Antibody Fv designs against a Xanthomonadales Trm112 family protein

The target was a Trm112 family protein from a Xanthomonadales bacterium.

Target sequence: MDRRLLEILCCPATRVALRPVDREGLDRLNQQIRQGDVRRIDGAVQVDDLQEALITVDAQRIYRIDDGIPVLLADEGIAGSQFPEFR

Starting design, numbered sequentially along each chain: VH: QVQLVQSGGGLVQPGGSLRVSCAASGFTLRYAVMDWVRQAPGKGFEWVGRSSSKVYTETTEYAASVRGRFTISRHTSEDLLYLELNTVKTEDTAVYFCARVNLEIEDGSLYADALNIWGQGTMVTVSS VL: DIQMTQSPSSVSASVGDRVIITCRASQGISDYVAWYQQKPGRAPRLLIYDASNLQSGVPSRFSGRGSGTEFTLTINSLQPEDFATYYCQQDSSSPYTFGGGTKVEIK

This is the structural model for those sequences.
């Protein structure tokens, strides 16, 4: 109850709520990343496996978590259209 | 390798100014929550201030003993955190540490926790 | 402001001893207590967070317990490398205050 709430996380571009990507989803993401098939919204190829990830509740955008810190940069997100199974 | 490397510090006269720097590596400073904590020689710790993440709500908090005199700022494109000490008093003599606040994500919310990564400390001496 | 009162201020103990350090908060703070170890000339190291959770890489001989206003750090079998000063900190509300420290000396 007396938790150190800092903020409710939302998408930096759309303000839609975020939820964690589960282990199965993360494994699938990383499989595609290792194949070179995943692009960030800015067009760059995602090269490194994700440690953890967040996804919008509408499954439109995915954001990585690096060492417990969510990387909520709109341009560095991954478009959810590449992963229709997350809907 | 996650680490914080500090620089700056040194001797300053009462009423003067000084800047301490903290360089982050292995993580992105932009979204981190960062504290400054000081330790007077031979004494315990005093929390100095907190700089919260810029993405959701950027706020700074200061201990009453330094409020209005010290400023925490970031240059996130270079992963640098600063503490600017102004109008310094002899009581400000201490080793100044930057530290990263551990973050936990639960049910789409972000929570602060303990200081899990510390810089090596920077001595600031305020003396006539 | 929440005051953290730490006791004892120092303790001398032998290798293998069980050492207990206590921290009391001036008001209820749930389990929002951290414990740190500091060796001379060094930065602190986080040992315990949320009163009882062991930080990654910290030996299991360290444990924490408590809730509300009373908290303890226990070193179950003191080792030579455990010579240090130990501090509690509350992280319930700003200012995030520290206890006065406990210096553990190994005979």
């Amino acid at each position: 109850m007396d938790r150190r709430l800092l903020e409710i996380l939302c998408c930096p571009a759309t303000r839609v709520a975020l939820r964690p990507v589960d282990r199965e989803g993360l494994d699938r993401l990383n499989q595609q990343i290792r194949q070179g098939d995943v692009r960030r919204i800015d067009g760059a190829v995602q090269v490194d496996d994700l440690q953890e990830a967040l996804i919008t509740v509408d499954a439109q955008r995915i954001y990585r978590i690096d060492d417990g810190i969510p990387v909520l940069l709109a341009d560095e997100g991954i478009a959810g259209s590449q992963f229709p199974e997350f809907r | 390798q996650v680490q914080l490397v500090q620089s700056g510090g040194g001797l300053v006269q009462p009423g003067g100014s000084l800047r301490v720097s903290c360089a982050a590596s292995g993580f992105t400073l932009r979204y981190a929550v960062m504290d400054w904590v000081r330790q007077a020689p031979g004494k315990g710790f005093e929390w100095v201030g907190r700089s919260s993440s810029k993405v959701y709500t950027e706020t700074t908090e200061y201990a009453a003993s330094v409020r209005g005199r010290f400023t925490i700022s970031r240059h996130t494109s270079e992963d640098l955190l600063y503490l600017e000490l102004n109008t310094v008093k002899t009581e400000d003599t201490a080793v100044y540490f930057c530290a990263r606040v551990n973050l936990e994500i639960e049910d789409g919310s972000l929570y602060a926790d303990a200081l899990n990564i510390w810089g090596q400390g920077t001595m600031v001496t305020v003396s006539s | 402001d929440i005051q953290m009162t730490q006791s004892p201020s120092s303790v001398s103990a032998s290798v293998g001893d069980r050492v207990i350090i206590t921290c009391r908060a001036s008001q209820g703070i749930s389990d929002y207590v951290a414990w740190y170890q500091q060796k001379p000339g060094r930065a602190p190291r986080l040992l315990i967070y949320d009163a009882s959770n062991l930080q990654s890489g910290v030996p299991s001989r360290f444990s924490g317990r408590g809730s509300g206003t009373e908290f303890t750090l226990t070193i179950n079998s003191l080792q030579p490398e455990d010579f240090a000063t130990y501090y509690c900190q509350q992280d319930s509300s700003s200012p995030y205050t520290f206890g006065g420290g406990t210096k553990v000396e190994i005979k």

All structures and binding effects here were computed with a model rather than measured.

The first trial made VH Thr57His + VL Ser92Thr, and computed binding stayed about level. VH His57 formed a hydrogen bond to target Glu7, which the threonine had only grazed, while VL position 92 traded a faint contact with target Arg4 for packing against Arg3. The new contacts brought no net benefit, so the starting design remained the running best.

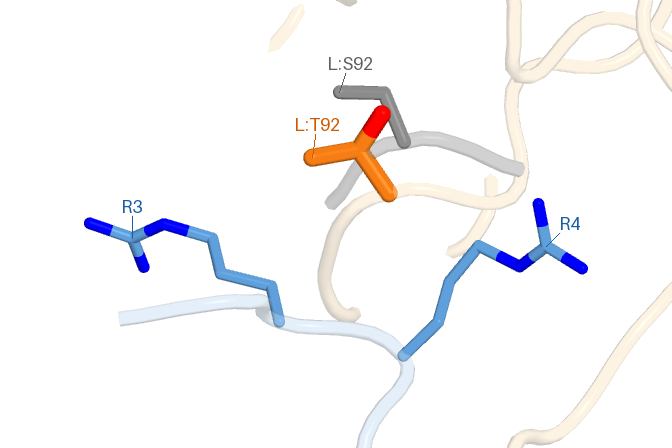
VL Ser92Thr is shown near target Arg3 and Arg4, with the old side chain gray, the new one orange and target residues blue. Throughout, dashed lines are the polar contacts of just the one model drawn; the discussion ignores those that don't recur across predictions.

With VH Glu106Asp + VH Gly108Pro, computed binding went down sharply, and the complex could not be modelled reliably. Both positions lie in CDR-H3. Glu106 had made no lasting contact, but Gly108 had shared a backbone hydrogen bond with target Leu9. Proline lacks an amide hydrogen and restricts the backbone, making it the likelier cause, though it was not tested alone.

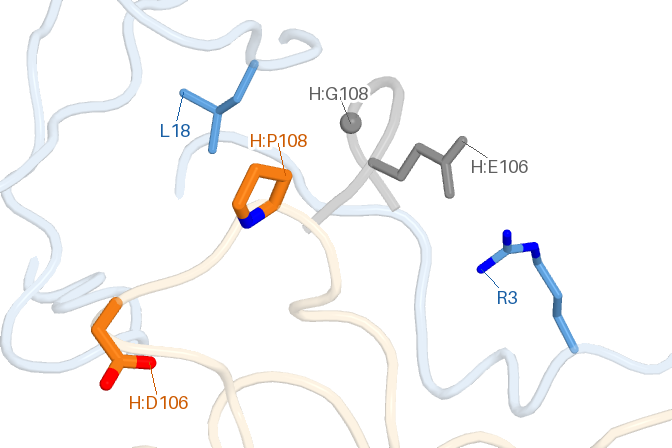
VH Gly108Pro + VH Glu106Asp is laid onto the earlier design's pose, with target Arg3 and Leu18.

VH Arg30Gln + VH Ser109Val was predicted to be harmless. In CDR-H1, position 30 lost a marginal contact with target Leu73. In CDR-H3, Val109 rested against target Leu5, where serine had brushed Leu5, Glu7, Ile8 and Leu9. This hydrophobic pairing gave no overall gain, and neither replacement was kept.

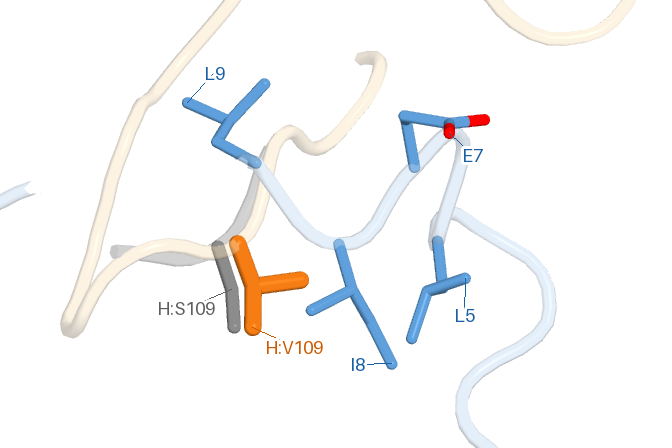
VH Ser109Val is shown with target Leu5, Glu7, Ile8 and Leu9.

VL Ser92Thr on its own left computed binding essentially unchanged. The extra methyl group in CDR-L3 only extended a glancing contact with target Arg4 to include Arg3. The running best stayed as it was.

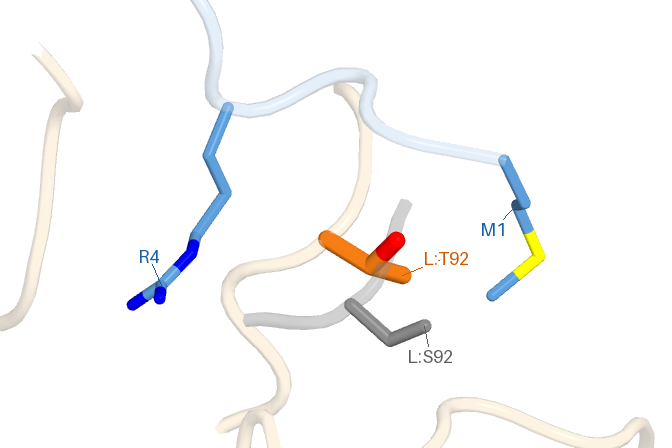
VL Ser92Thr is shown beside target Met1 and Arg4.

For VH Tyr56Phe + VL Tyr32Lys, the predicted effect was negative. VH Tyr56 had lain against target Glu7 and made a backbone hydrogen bond to it, and VL Tyr32 had covered target Asp2. Lysine might seem to suit an aspartate, but it removed an aromatic face and placed positive charge near target Arg3 and Arg4. The variant's pose was too uncertain to confirm that explanation or separate the replacements.

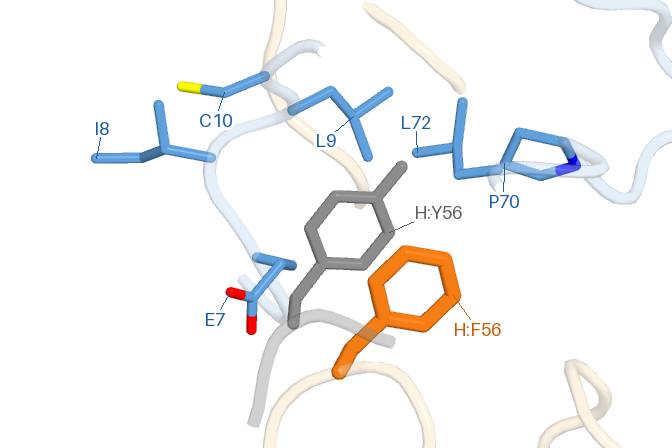
VH Tyr56Phe is shown among target residues including Glu7, Pro70 and Leu72.

VH Arg100His + VL Asp91Asn was predicted to be very harmful, and no dependable pose emerged. VH Arg100 had formed a salt bridge with target Asp67, which the shorter, mostly neutral histidine would be unlikely to keep. VL Asp91 had only skimmed target Arg4, so the salt bridge seemed the greater loss.

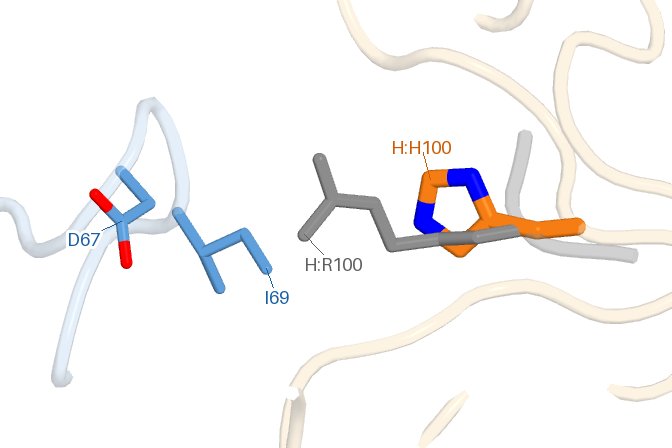
VH Arg100His is shown with target Asp67 and Ile69.

Next came VH Val55Gln + VL Ser92Thr, and computed binding went up. In CDR-H2, Val55 had leaned on target Leu72, whereas the longer, polar glutamine made light contacts with Glu7, Pro70 and Leu72. VL Thr92 again just reached target Arg3 and Arg4. Because the threonine had been neutral alone, Gln55 probably supplied the gain, though these loose contacts did not show how. The pair became the running best.

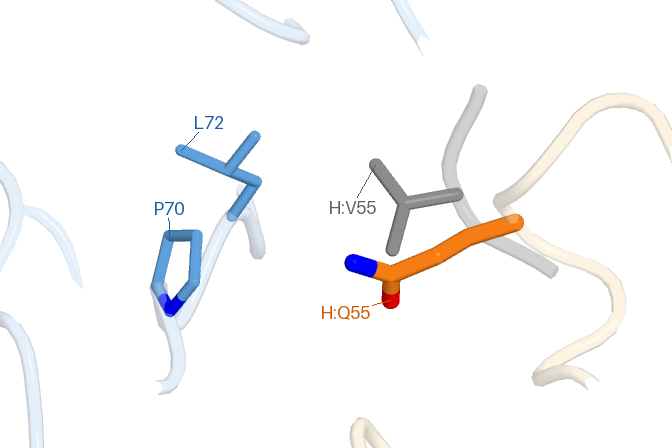
VH Val55Gln is shown with target Pro70 and Leu72.

VH Arg100His + VL Asp91Tyr had a strongly negative predicted effect and left the pose unresolved. It gave up the arginine that paired with target Asp67 and put a bulky ring near target Arg4. Both variants containing VH His100 had fallen steeply, which pointed to the salt bridge, although both had also changed VL Asp91.

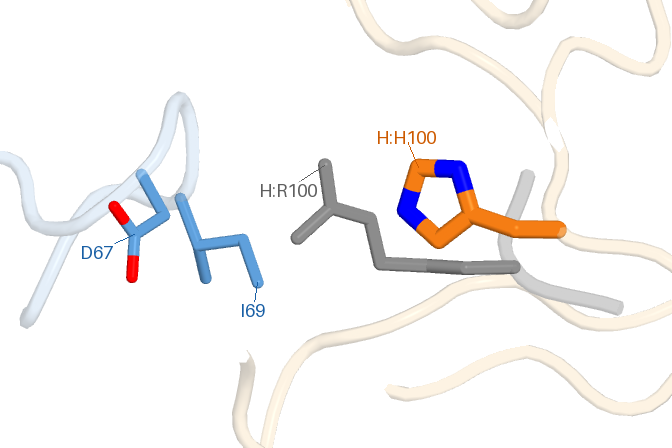
VH Arg100His is shown near target Asp67 and Ile69.

After VH Tyr31Asn, computed binding hardly moved. The CDR-H1 tyrosine had covered a hydrophobic patch of target Ile69, Val71 and Leu73, while asparagine only grazed the first two. Neighboring VH Arg30 gained a salt bridge with target Glu76, which may have offset the lost packing. The replacement was not kept.

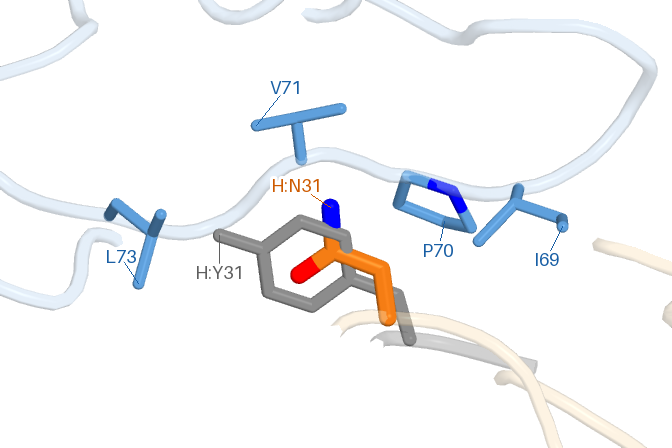
VH Tyr31Asn is shown with target Ile69, Pro70, Val71 and Leu73.

VH Tyr31Phe was predicted to be helpful and joined the running best. The ring still lay against target Ile69, Val71 and Leu73. With the same contacts before and after, one plausible reading was that the hydroxyl had added little beside this nonpolar patch and had been costly to shield from water.

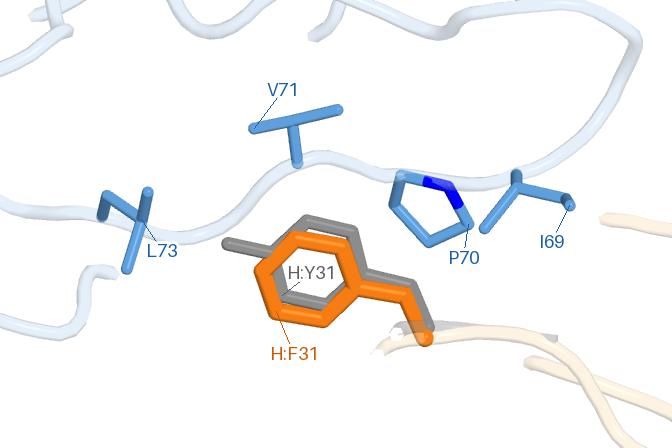
VH Tyr31Phe is shown against target Ile69, Pro70, Val71 and Leu73.

Computed binding went far down with VH Gly108Gln + VH Leu110Ser, and the model could not place the binder with confidence. Leu110 had made backbone hydrogen bonds with target Leu6 and Glu7 while its side chain nestled against Leu6, Leu9 and Pro70. Serine could not supply that hydrophobic bulk, and glutamine may have disturbed the backbone bond from VH position 108 to target Leu9.

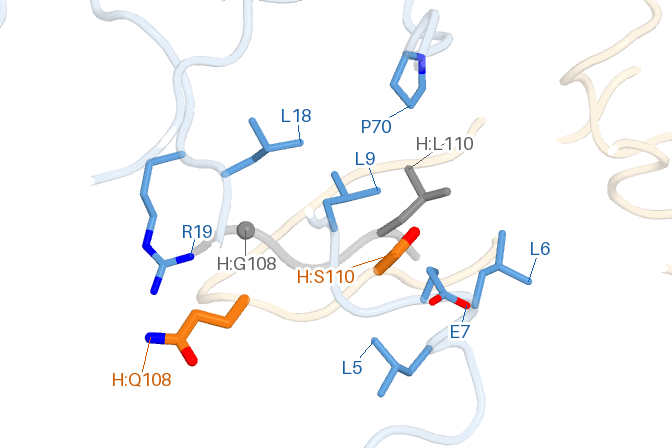
VH Leu110Ser + VH Gly108Gln is laid onto the earlier design's pose, with target residues including Leu6, Leu9 and Pro70.

VH Asp107Ser + VL Asp91Leu was predicted to be harmful. VH position 107 had no persistent target contact before or after, and VL position 91 merely shifted a slight contact from target Arg4 to Arg3. The contacts did not explain the drop, though removing two negative charges may have made the binder less suited to the target's arginines.

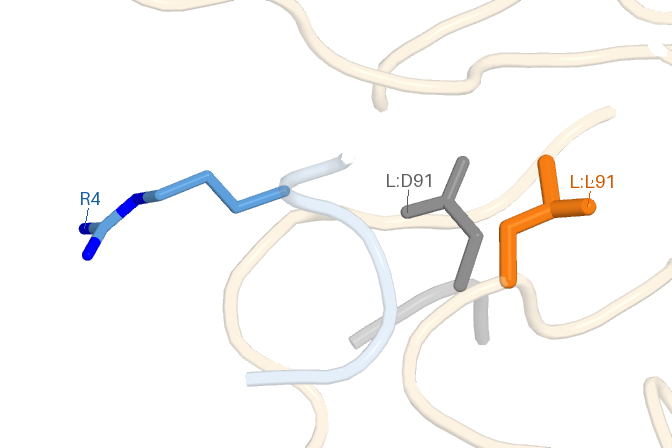
VL Asp91Leu is shown with target Arg4.

The predicted effect of VL Asp91Ser was neutral, and it was not carried forward. Serine brushed target Arg4 just as aspartate had. This charge was therefore dispensable by itself, which strengthened the case that VH His100 had caused the earlier steep losses.

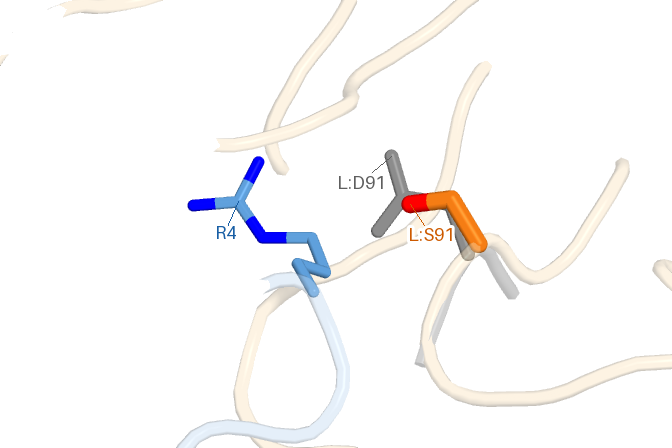
VL Asp91Ser is shown next to target Arg4.

VH Gly108Thr + VH Leu110Pro sent computed binding steeply down, with no trustworthy pose. Proline at 110 could not donate a backbone hydrogen bond to the target's Leu6–Glu7 stretch and would probably fit poorly against Leu6, Leu9 and Pro70. The branched threonine may also have strained the loop where glycine had bonded to target Leu9. Either could have been responsible.

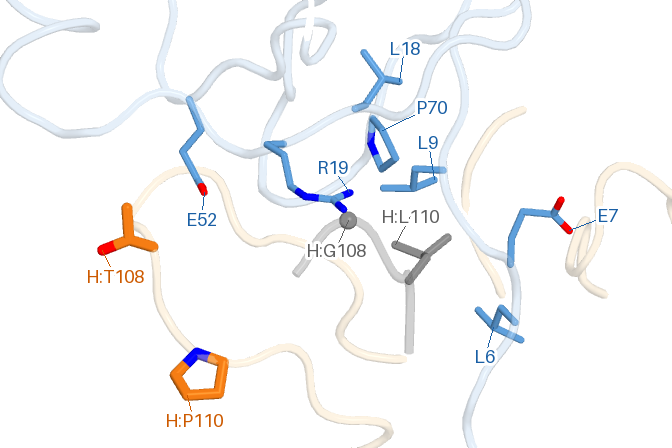
VH Leu110Pro + VH Gly108Thr is laid onto the earlier design's pose, with target residues including Leu6, Glu7, Leu9 and Pro70.

For VH Phe31Leu + VH Ser109Asn the predicted effect was positive, and both entered the running best. Leu31 kept only target Val71 of the patch that phenylalanine had covered. Asn109 settled against target Leu5, where serine had made only fleeting contacts, and VH Gln55 gained a hydrogen bond to the backbone of target Leu72. Since valine at 109 had also reached Leu5 without a net gain, that packing was probably not the whole explanation.

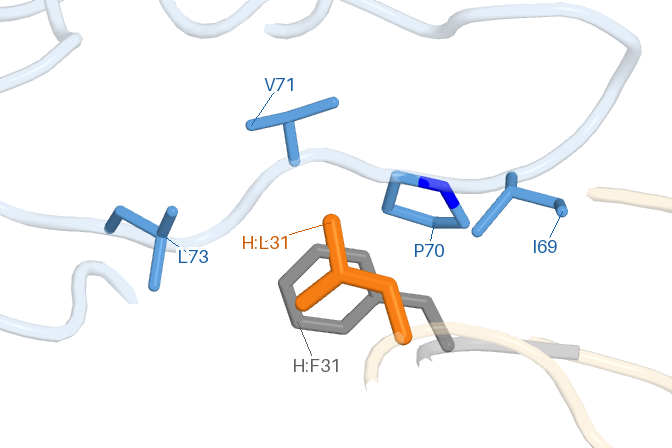
VH Phe31Leu is shown with target Ile69, Pro70, Val71 and Leu73.

VH Asn109Ser + VL Asp91Ser brought computed binding down. Ser109 returned to loose contacts around target Leu5, while VL position 91 still skimmed Arg4. Elsewhere, VH Gln55 and Thr57 lost their hydrogen bonds to target Leu72 and Glu7, and VH Ile105 came away from target Pro70. VL Asp91Ser had been harmless earlier, suggesting that Asn109 helped seat the surrounding interface.

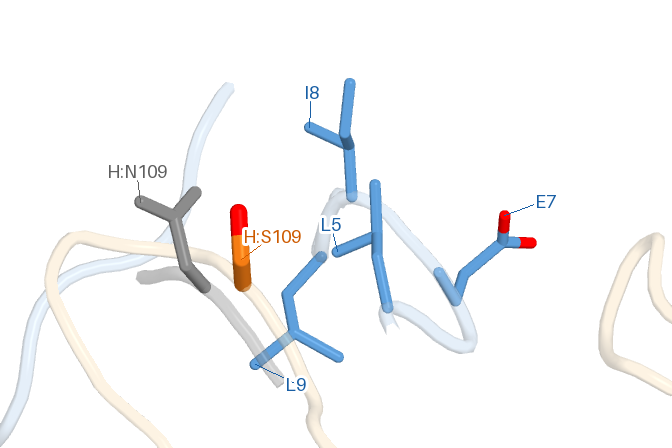
VH Asn109Ser is shown with target Leu5, Glu7, Ile8 and Leu9.

VH Asn109Ser + VL Tyr32Gln had a large negative predicted effect. Ser109 again loosened the contact with target Leu5. VL Tyr32 had hydrogen-bonded to target Asp2 and lain against Arg4, whereas glutamine bonded to the Asp2 backbone and contacted Asp2 and Arg3. VH Glu104 and Tyr111 gained a salt bridge and packing, respectively, with target Arg3. However, VH Ala112 lost a backbone hydrogen bond to target Arg4, and VH Leu110 and Tyr111 lost packing with target Glu7 and Asp2. The drop exceeded that of the previous trial, suggesting that the tyrosine helped position the target's N-terminal segment.

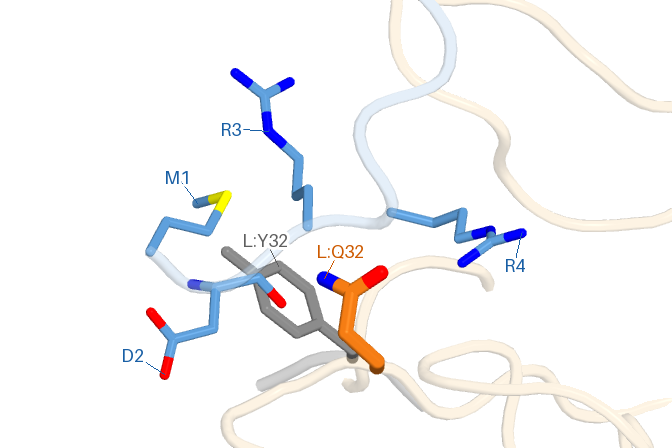
VL Tyr32Gln is shown with target Met1, Asp2, Arg3 and Arg4.

The overall best design carried VH Tyr31Leu + VH Val55Gln + VH Ser109Asn + VL Ser92Thr. Its computed binding was far above that of the start, and its interface was modelled with moderate confidence.

Final design: VH: QVQLVQSGGGLVQPGGSLRVSCAASGFTLRLAVMDWVRQAPGKGFEWVGRSSSKQYTETTEYAASVRGRFTISRHTSEDLLYLELNTVKTEDTAVYFCARVNLEIEDGNLYADALNIWGQGTMVTVSS VL: DIQMTQSPSSVSASVGDRVIITCRASQGISDYVAWYQQKPGRAPRLLIYDASNLQSGVPSRFSGRGSGTEFTLTINSLQPEDFATYYCQQDTSSPYTFGGGTKVEIK

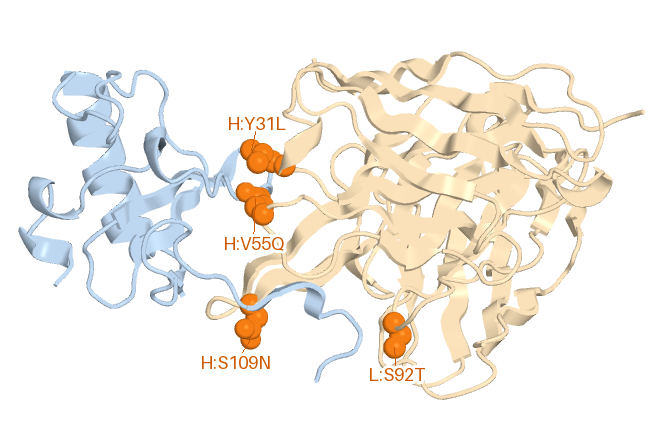
The whole final complex is shown with the target pale blue, the binder pale orange and side chains that differ from the start as orange spheres.

The predictions favored a CDR-H3 that ran along target Arg4 to Leu9, making backbone hydrogen bonds through VH Gly108, Leu110 and Ala112. Hydrophobic side chains at VH 105 and 110 met target Leu6, Leu9, Ile65 and Pro70, while VH Tyr111 and Asn109 lay against target Leu5. Charges were matched by VH Arg100 at target Asp67, and by VH Asp113 and VL Asp50 at target Arg4.

Around this core, the predictions favored a nonpolar residue at VH 31 facing target Val71, a glutamine at VH 55 able to bond to the backbone of target Pro70 and Leu72, and tyrosine at VL 32 beside target Asp2 and Arg4. VL 91 tolerated serine, and VL 92 accepted serine or threonine. The changes to avoid, all inferred from paired replacements, were prolines in the backbone-bonded stretch of CDR-H3 and the loss of VH Arg100, Gly108, Asn109, Leu110 or VL Tyr32.